# Side-chain changes in a minibinder against an antibiotic biosynthesis monooxygenase

The target was an antibiotic biosynthesis monooxygenase from a Gammaproteobacteria bacterium, or possibly one domain of it. The site lay largely on β-strands and neighboring loops, mixing hydrophobic, polar and charged side chains.

Target sequence: MAVVLTGYIKVSRSERRVIQQHLAQHIQNTRQEAGCLAFEVNQSAEDDCVFTVFECFKDQAAFESHQARVKVSLWGEISRNAERVYSIETRDAATSVKAL

Starting binder: QSLEEEIREALEEMEELINSGPSSEGLKDFAFVYLDVYEKFESADPSDLSEELIKLFRQLEKRFRELIKKREKQ

Predicted complex (target, then binder):
């Protein structure tokens, strides 16, 4: 089942700069993961403590591998207190398998 | 209908969706169409796909990422 995650994270004003400093590496690391097909994180122009996210993973296994890697990563540590507001949608692409 | 024809039709649909300037909800629908086409490309024998289709897919992939970035300014 393909996974699409959208939403944002919000960090404290005091954490904003360290999050910005590590964001590019986090994005690069995530985009190199097997099954990560899109990973976009951008600081909001309206609130510099808010970072919007849009993530696409090939399947649930790829998404779970990503979450496991983040949990033990430097990014996971520096962002551990961030507020996360996500909408996760999954669809079973295999339900149309008969067309294959 | 050949696999190449199926992929071509799916890419034309992707192109139409991306050109329409999708809403936030429409981008989620586009993302799932993209993921389905990606799976078809990954499973296909590269020798069975024209270079033109591969280039179109990569172009649409790039445009999709650009649209995701731009929606974050809204």
């Amino acid at each position: 089942m393909a996974v699409v995650l959208t939403g944002y994270i919000k960090v404290s004003r005091s954490e904003r700069r360290v999050i910005q400093q590590h964001l590019a590496q986090h994005i690069q690391n995530t985009r190199q993961e097997a099954g990560c097909l899109a990973f976009e994180v951008n600081q909001s122009a309206e609130d510099d403590c808010v970072f919007t996210v849009f993530e696409c993973f090939k399947d649930q296994a790829a998404f779970e591998s990503h979450q496991a890697r983040v949990k033990v990563s430097l990014w996971g540590e520096i962002s551990r207190n961030a507020e996360r507001v996500y909408s996760i949608e999954t669809r079973d692409a295999a339900t149309s398998v008969k067309a294959l | 209908q050949s696999l190449e024809e199926e992929i071509r039709e799916a890419l034309e649909e992707m192109e139409e969706l991306i050109n329409s300037g999708p809403s936030s909800e429409g981008l989620k629908d586009f993302a799932f169409v993209y993921l389905d086409v990606y799976e078809k490309f990954e499973s296909a024998d590269p020798s069975d796909l024209s270079e033109e289709l591969i280039k179109l897919f990569r172009q649409l992939e790039k445009r999709f990422r650009e649209l995701i970035k731009k929606r974050e300014k809204q």

Structures and outcomes alike were computed, with nothing measured in the laboratory. Each mutant was compared with the template, the best design up to that point. The first template, a 74-residue helical minibinder, had no reliably modelled position on the target.

## K28Y and F32D

Binder Lys28 and Phe32, both in helix 2, had no assignable contacts when they became tyrosine and aspartate. The mutant underperformed in silico. Its placement was also uncertain, so contacts offered no explanation.

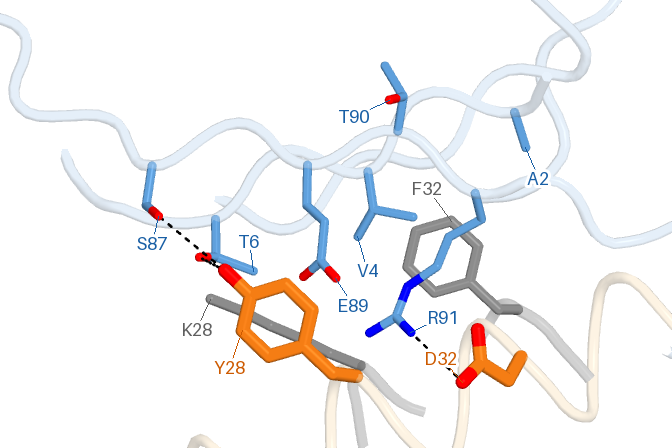
K28Y and F32D near target Val4, Thr6 and Glu89, with old side chains in gray, new ones in orange and target residues in blue. The close-ups each come from a single predicted structure, whose polar contacts are dashed; the text follows the consensus of the predictions, so the two can differ.

## F32N and E42A

Phe32 became asparagine and binder Glu42 became alanine, both in helix 2 and without known partners. This pair was predicted to bind worse, and no dependable binding mode emerged.

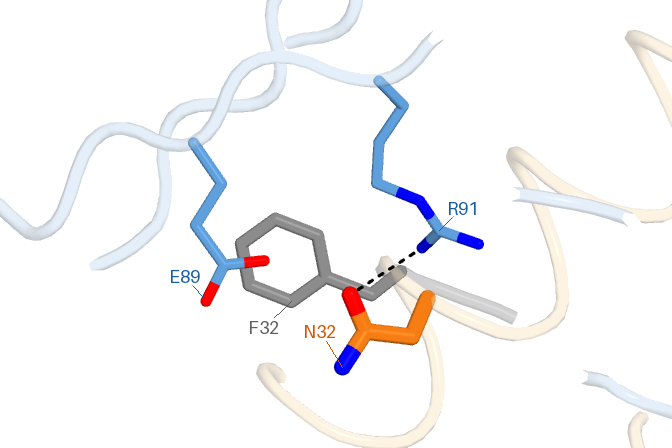
F32N beside target Glu89 and Arg91, with the old binder laid onto the new pose.

## K28E and F32H

The still unplaced Lys28 and Phe32 were changed to glutamate and histidine. The result was a poorer predicted binder, again without a settled position. All three pairs had made position 32 more polar, suggesting a need for a hydrophobic ring, although none isolated that change.

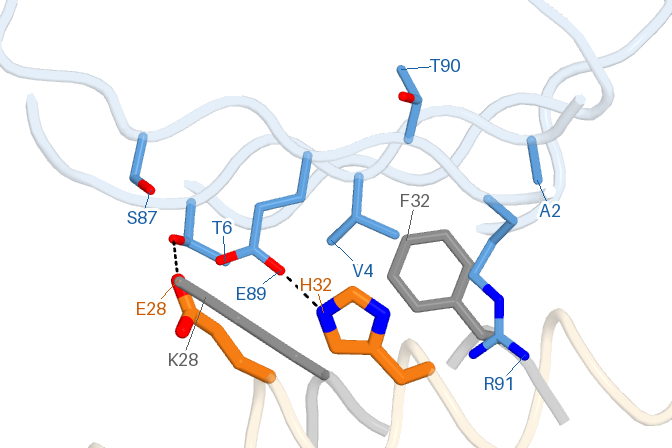
F32H and K28E near target Val4, Thr6, Glu89 and Arg91.

## K69R

Lys69, in binder helix 3, had no defined contacts before arginine replaced it. The mutant outperformed the template in silico and took its place. The complex was now confidently modelled, with Arg69 lying against target Glu40 and forming a salt bridge to it, despite the nearby positive charge of target Arg31. The broad guanidinium group may have helped settle a poorly anchored binder.

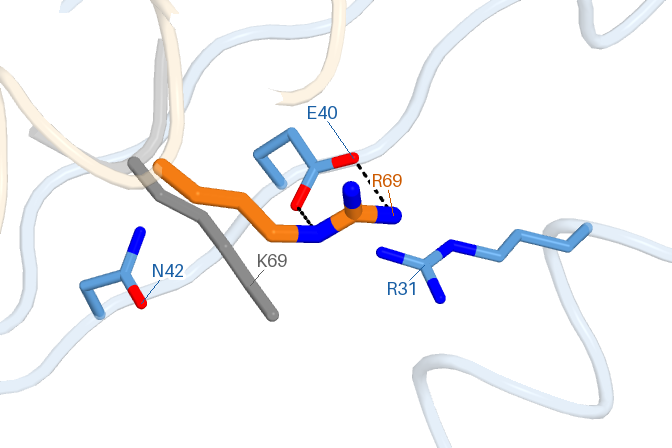
K69R with target Arg31, Glu40 and Asn42.

## V33I

Binder Val33, in helix 2, made no persistent contact with the target. Enlarging it to isoleucine was computed to be unfavorable. The binder's placement became uncertain again, for reasons the contacts did not reveal.

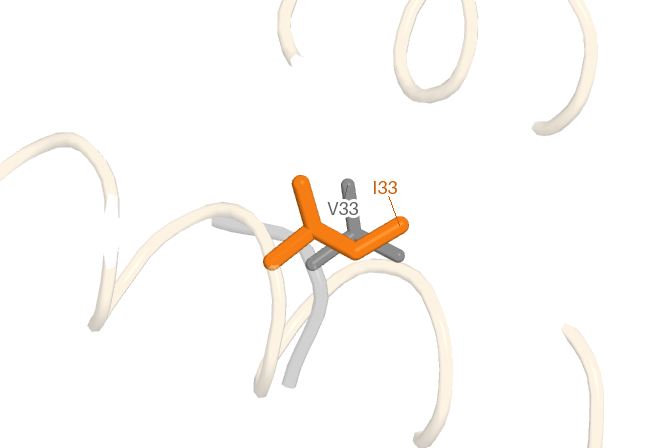
V33I, with no target residue close enough to be drawn.

## E16K

E16K reversed a charge in binder helix 1, where Glu16 had no regular target partner. Predicted binding was essentially unchanged, and the template stood. Lys16 also stayed clear of the target, which probably explained the indifference.

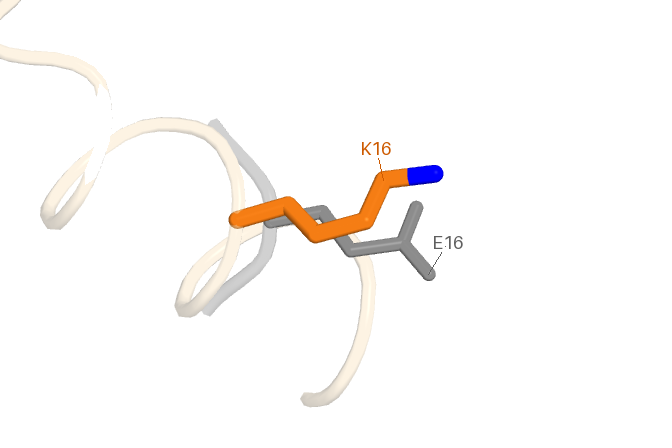
E16K, with no target residue within drawing range.

## L35V and R65S

Valine replaced Leu35 of helix 2, which packed against target Ala2, Leu37 and Cys56. Serine replaced Arg65 of helix 3, which hydrogen-bonded to the backbone of target Leu37. The pair was computed to be neutral and was not retained. Val35 kept only Ala2 and Leu37, Ser65 merely grazed target Glu40, and a salt bridge from binder Glu42 to target Lys58 disappeared. Either these contacts mattered little or the two changes offset each other.

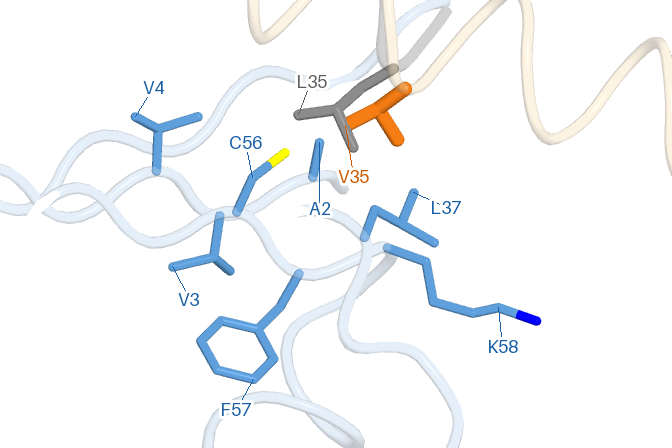
L35V near target Ala2, Leu37 and Cys56.

## V33I and L35A

Isoleucine again replaced the noncontacting Val33, while Leu35, resting on target Ala2, Leu37 and Cys56, was shortened to alanine. This mutant was predicted to bind far better and became the template. Ile33 made no lasting contact, Ala35 only brushed leucine's former partners, and binder Glu42 lost its bridge to target Lys58. Because V33I alone had been unfavorable, the gain probably arose from L35A or from the combination. A smaller side chain may have let helix 2 seat more comfortably.

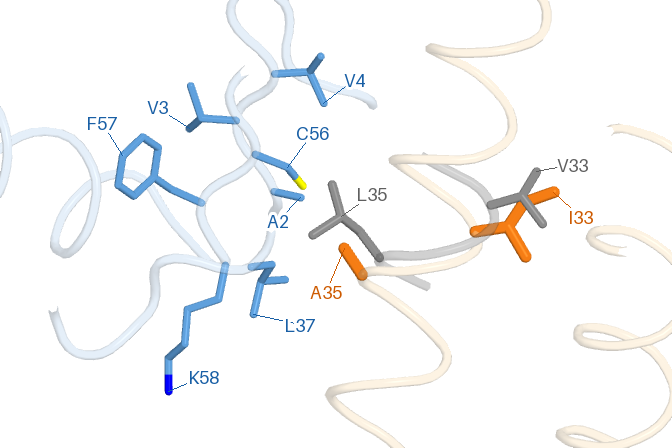
L35A and V33I, with target Ala2, Leu37 and Cys56.

## E72Q

Glu72, near the end of binder helix 3, lay against target Asn42 and Thr52. Exchanging it for glutamine gave a better predicted binder, which was carried forward. Gln72 kept both contacts, added packing against target Glu40, and hydrogen-bonded to Asn42 and the backbones of Glu40 and Thr52. Binder Lys73 also reached Asn42. The amide probably suited this spot because it can donate hydrogen bonds as well as accept them, and brings no negative charge toward Glu40.

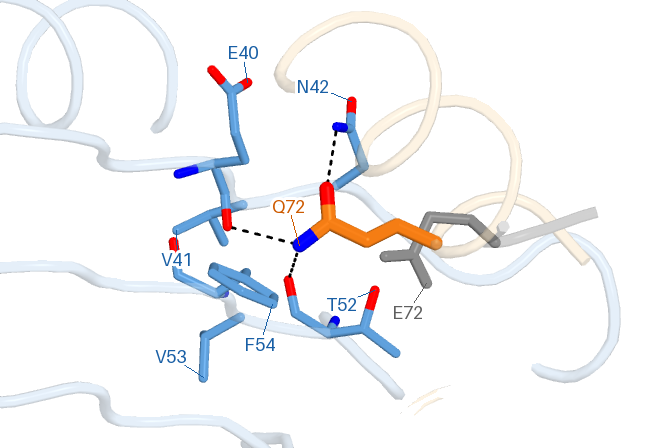
E72Q among target Glu40, Asn42 and Thr52.

## V37I and E61K

Neither binder Val37 in helix 2 nor Glu61 in helix 3 consistently touched the target. With isoleucine and lysine in their places, the mutant underperformed in silico by a wide margin. The new residues also stayed off the target, yet binder Tyr34 and Arg65 lost their hydrogen bonds to the target Leu37 backbone, and binder Lys28 no longer packed on target Glu89. Binder Glu42 and Phe64 gained contacts with target Lys58 and Ala38, respectively. An indirect shift of the helices seemed plausible, but could not be assigned to either change.

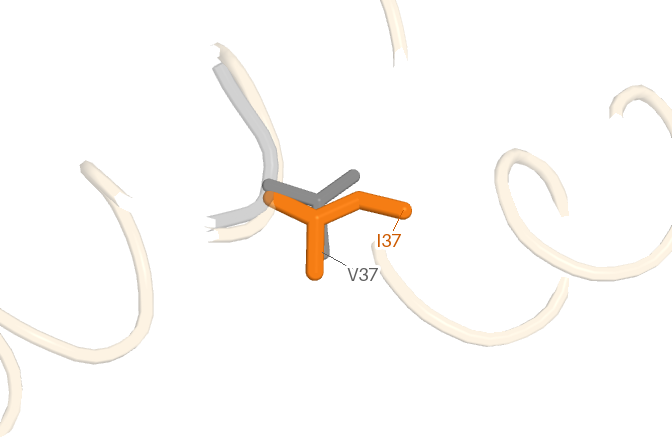
V37I, with no target residue near enough to appear.

## F32K and Q72Y

Lysine replaced Phe32, whose ring lay against target Ala2, Val4, Glu89, Thr90 and Arg91. Tyrosine replaced Gln72, the hydrogen-bonding partner of target Glu40, Asn42 and Thr52. The combination was computed to be strongly unfavorable. Lys32 offered only a salt bridge to Glu89. Tyr72 packed on target Thr6, Thr52 and Phe54, with just a main-chain hydrogen bond to Thr52. Binder Ala31 also left Phe54, and binder Arg65 left Glu40. Either the lost ring packing or the lost polar network could have been responsible.

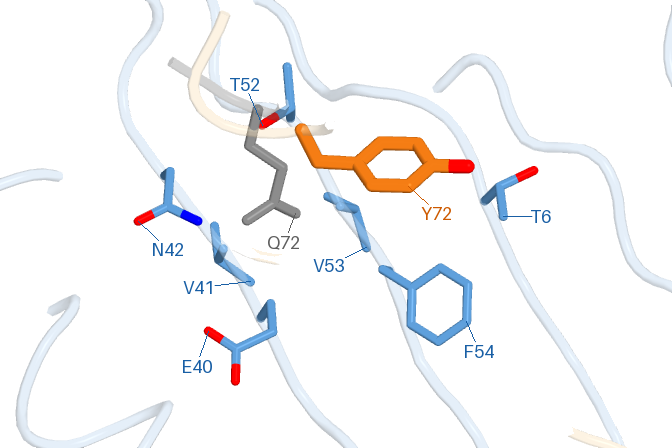
Q72Y with target Thr6, Glu40, Asn42, Thr52 and Phe54.

## E25K and Q72A

Glu25 of helix 2, close to the similarly charged target Glu89, became lysine, while Gln72, bonded to target Glu40, Asn42 and Thr52, became alanine. Worse binding was predicted. Lys25 found no stable partner. Ala72 touched Asn42 and made a backbone hydrogen bond with target Ala45, but glutamine's network was gone. Binder Arg65 and Lys73 also lost their holds on target Leu37 and Asn42, respectively. The missing amide was a likely cause, though E25K may have contributed.

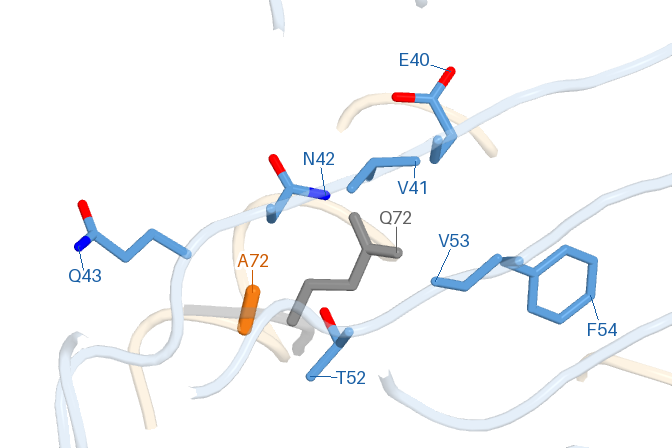
Q72A near target Glu40, Asn42 and Thr52.

## Q72Y

Tyrosine was next introduced alone in place of Gln72 and its bonds to target Glu40, Asn42 and Thr52. The mutant was a much poorer predicted binder. Tyr72 packed on Thr52 and target Phe54, hydrogen-bonding only through its main chain to Thr52. Binder Tyr34 lost its bond to target Leu37, and binder Arg65 its packing on Glu40. Aromatic bulk apparently could not replace the amide. This change sufficed for a large loss, leaving the cost of F32K unresolved.

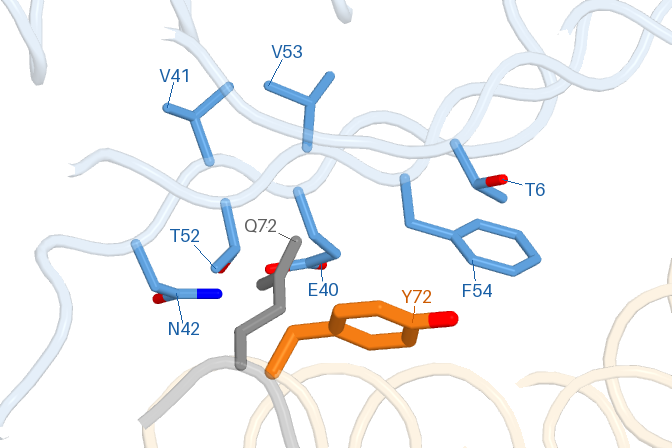
Q72Y beside target Glu40, Asn42, Thr52 and Phe54.

## A35V and R65V

Valine replaced both Ala35, in light contact with target Ala2, Leu37 and Cys56, and Arg65, which bonded to the Leu37 backbone and lay against target Glu40. The pair underperformed in silico. Val35 packed on Ala2 and Leu37, while Val65 scarcely reached Glu40. Renewed bulk at position 35 would fit the earlier gain with alanine, but the lost arginine contacts could not be excluded as a cause.

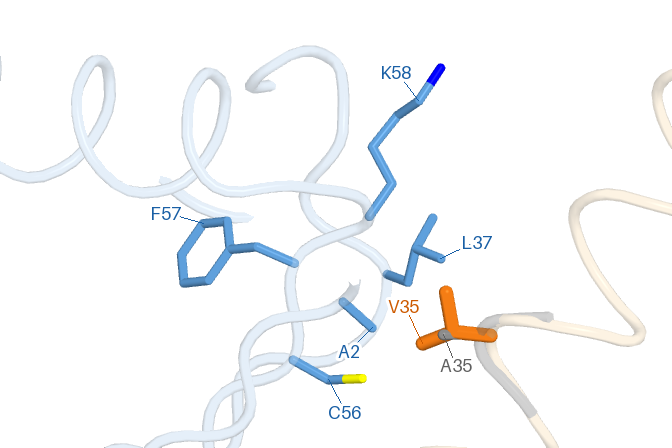
A35V near target Ala2, Leu37 and Cys56.

## R69K

Arg69, salt-bridged to target Glu40 and close to target Arg31, was returned to lysine. The mutant performed about equally in silico, so arginine stayed. Lys69 only skimmed target Asn42. The bridge thus seemed dispensable here, perhaps because the intervening changes now held the binder in place.

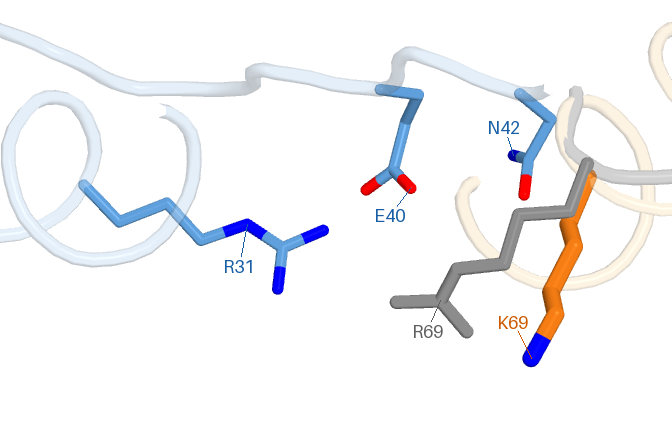
R69K with target Arg31, Glu40 and Asn42.

## F32Y and R69N

Tyrosine replaced Phe32, seated on target Ala2, Val4 and Glu89 to Arg91, and asparagine replaced Arg69, the partner of target Glu40. Predicted binding remained comparable, and the template was kept. Tyr32 preserved the ring's packing and added hydrogen bonds to the backbones of Glu89 and target Thr90. Asn69 hydrogen-bonded to Glu40 and target Asn42, while binder Arg65 took up a salt bridge to Glu40. Both positions probably tolerated these changes because the ring survived and Glu40 still had partners.

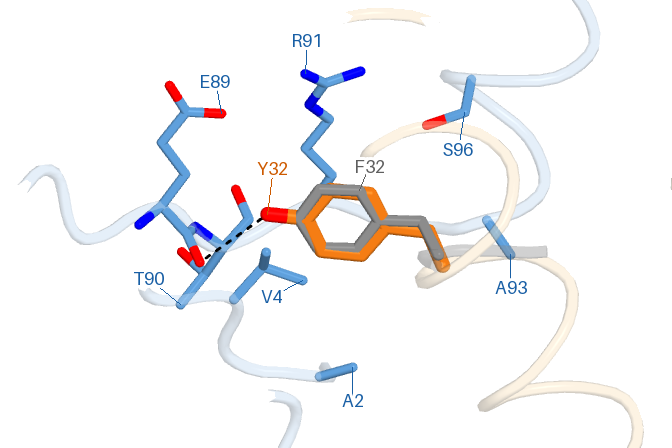
F32Y with target Ala2, Val4, Glu89, Thr90 and Arg91.

## The resulting design

The best design carried V33I, L35A, K69R and E72Q. It had a confidently modelled interface and was predicted to bind far better than the starting binder.

Final sequence: QSLEEEIREALEEMEELINSGPSSEGLKDFAFIYADVYEKFESADPSDLSEELIKLFRQLEKRFRELIRKRQKQ

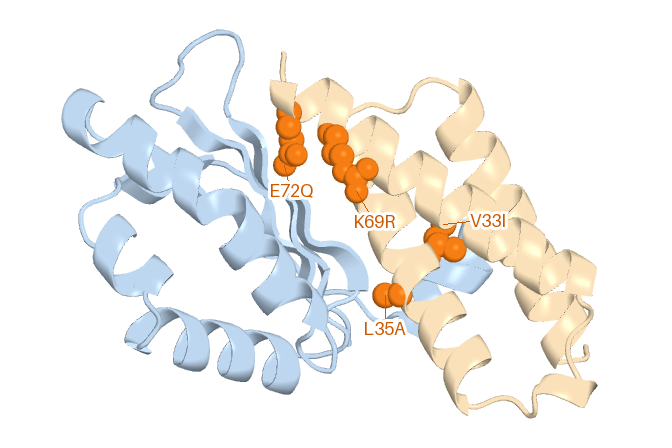
The whole final complex, with the target in pale blue, the binder in pale orange and side chains that differ from the start as orange spheres.

## What the predictions favor at this site

The modelled interface rested on binder helices 2 and 3. Binder Leu27, Ala31, Phe64 and Ile68 surrounded target Phe54, and binder Tyr34 and Tyr38 covered target Leu37, although none was varied. Binder Lys28 and Asp29 formed salt bridges with target Glu89 and Arg91, respectively.

The clearest preference was for glutamine at binder position 72, hydrogen-bonding to target Glu40, Asn42 and Thr52. Evidence from paired changes favored phenylalanine or tyrosine at position 32, over target Ala2 and Val4, and a small residue at position 35, with alanine there accompanied by Ile33. Arginine at position 65 supplied a bond to the target Leu37 backbone, though its necessity was not established. Arginine at position 69 helped early, but lysine, or asparagine alongside Tyr32, later served about as well.

The predictions argued against tyrosine or glutamate at position 72 and, less firmly, against alanine there, small polar or charged residues at position 32, and bulk at position 35. They also cautioned against treating noncontacting positions as free to vary, since V37I with E61K carried a large computed penalty.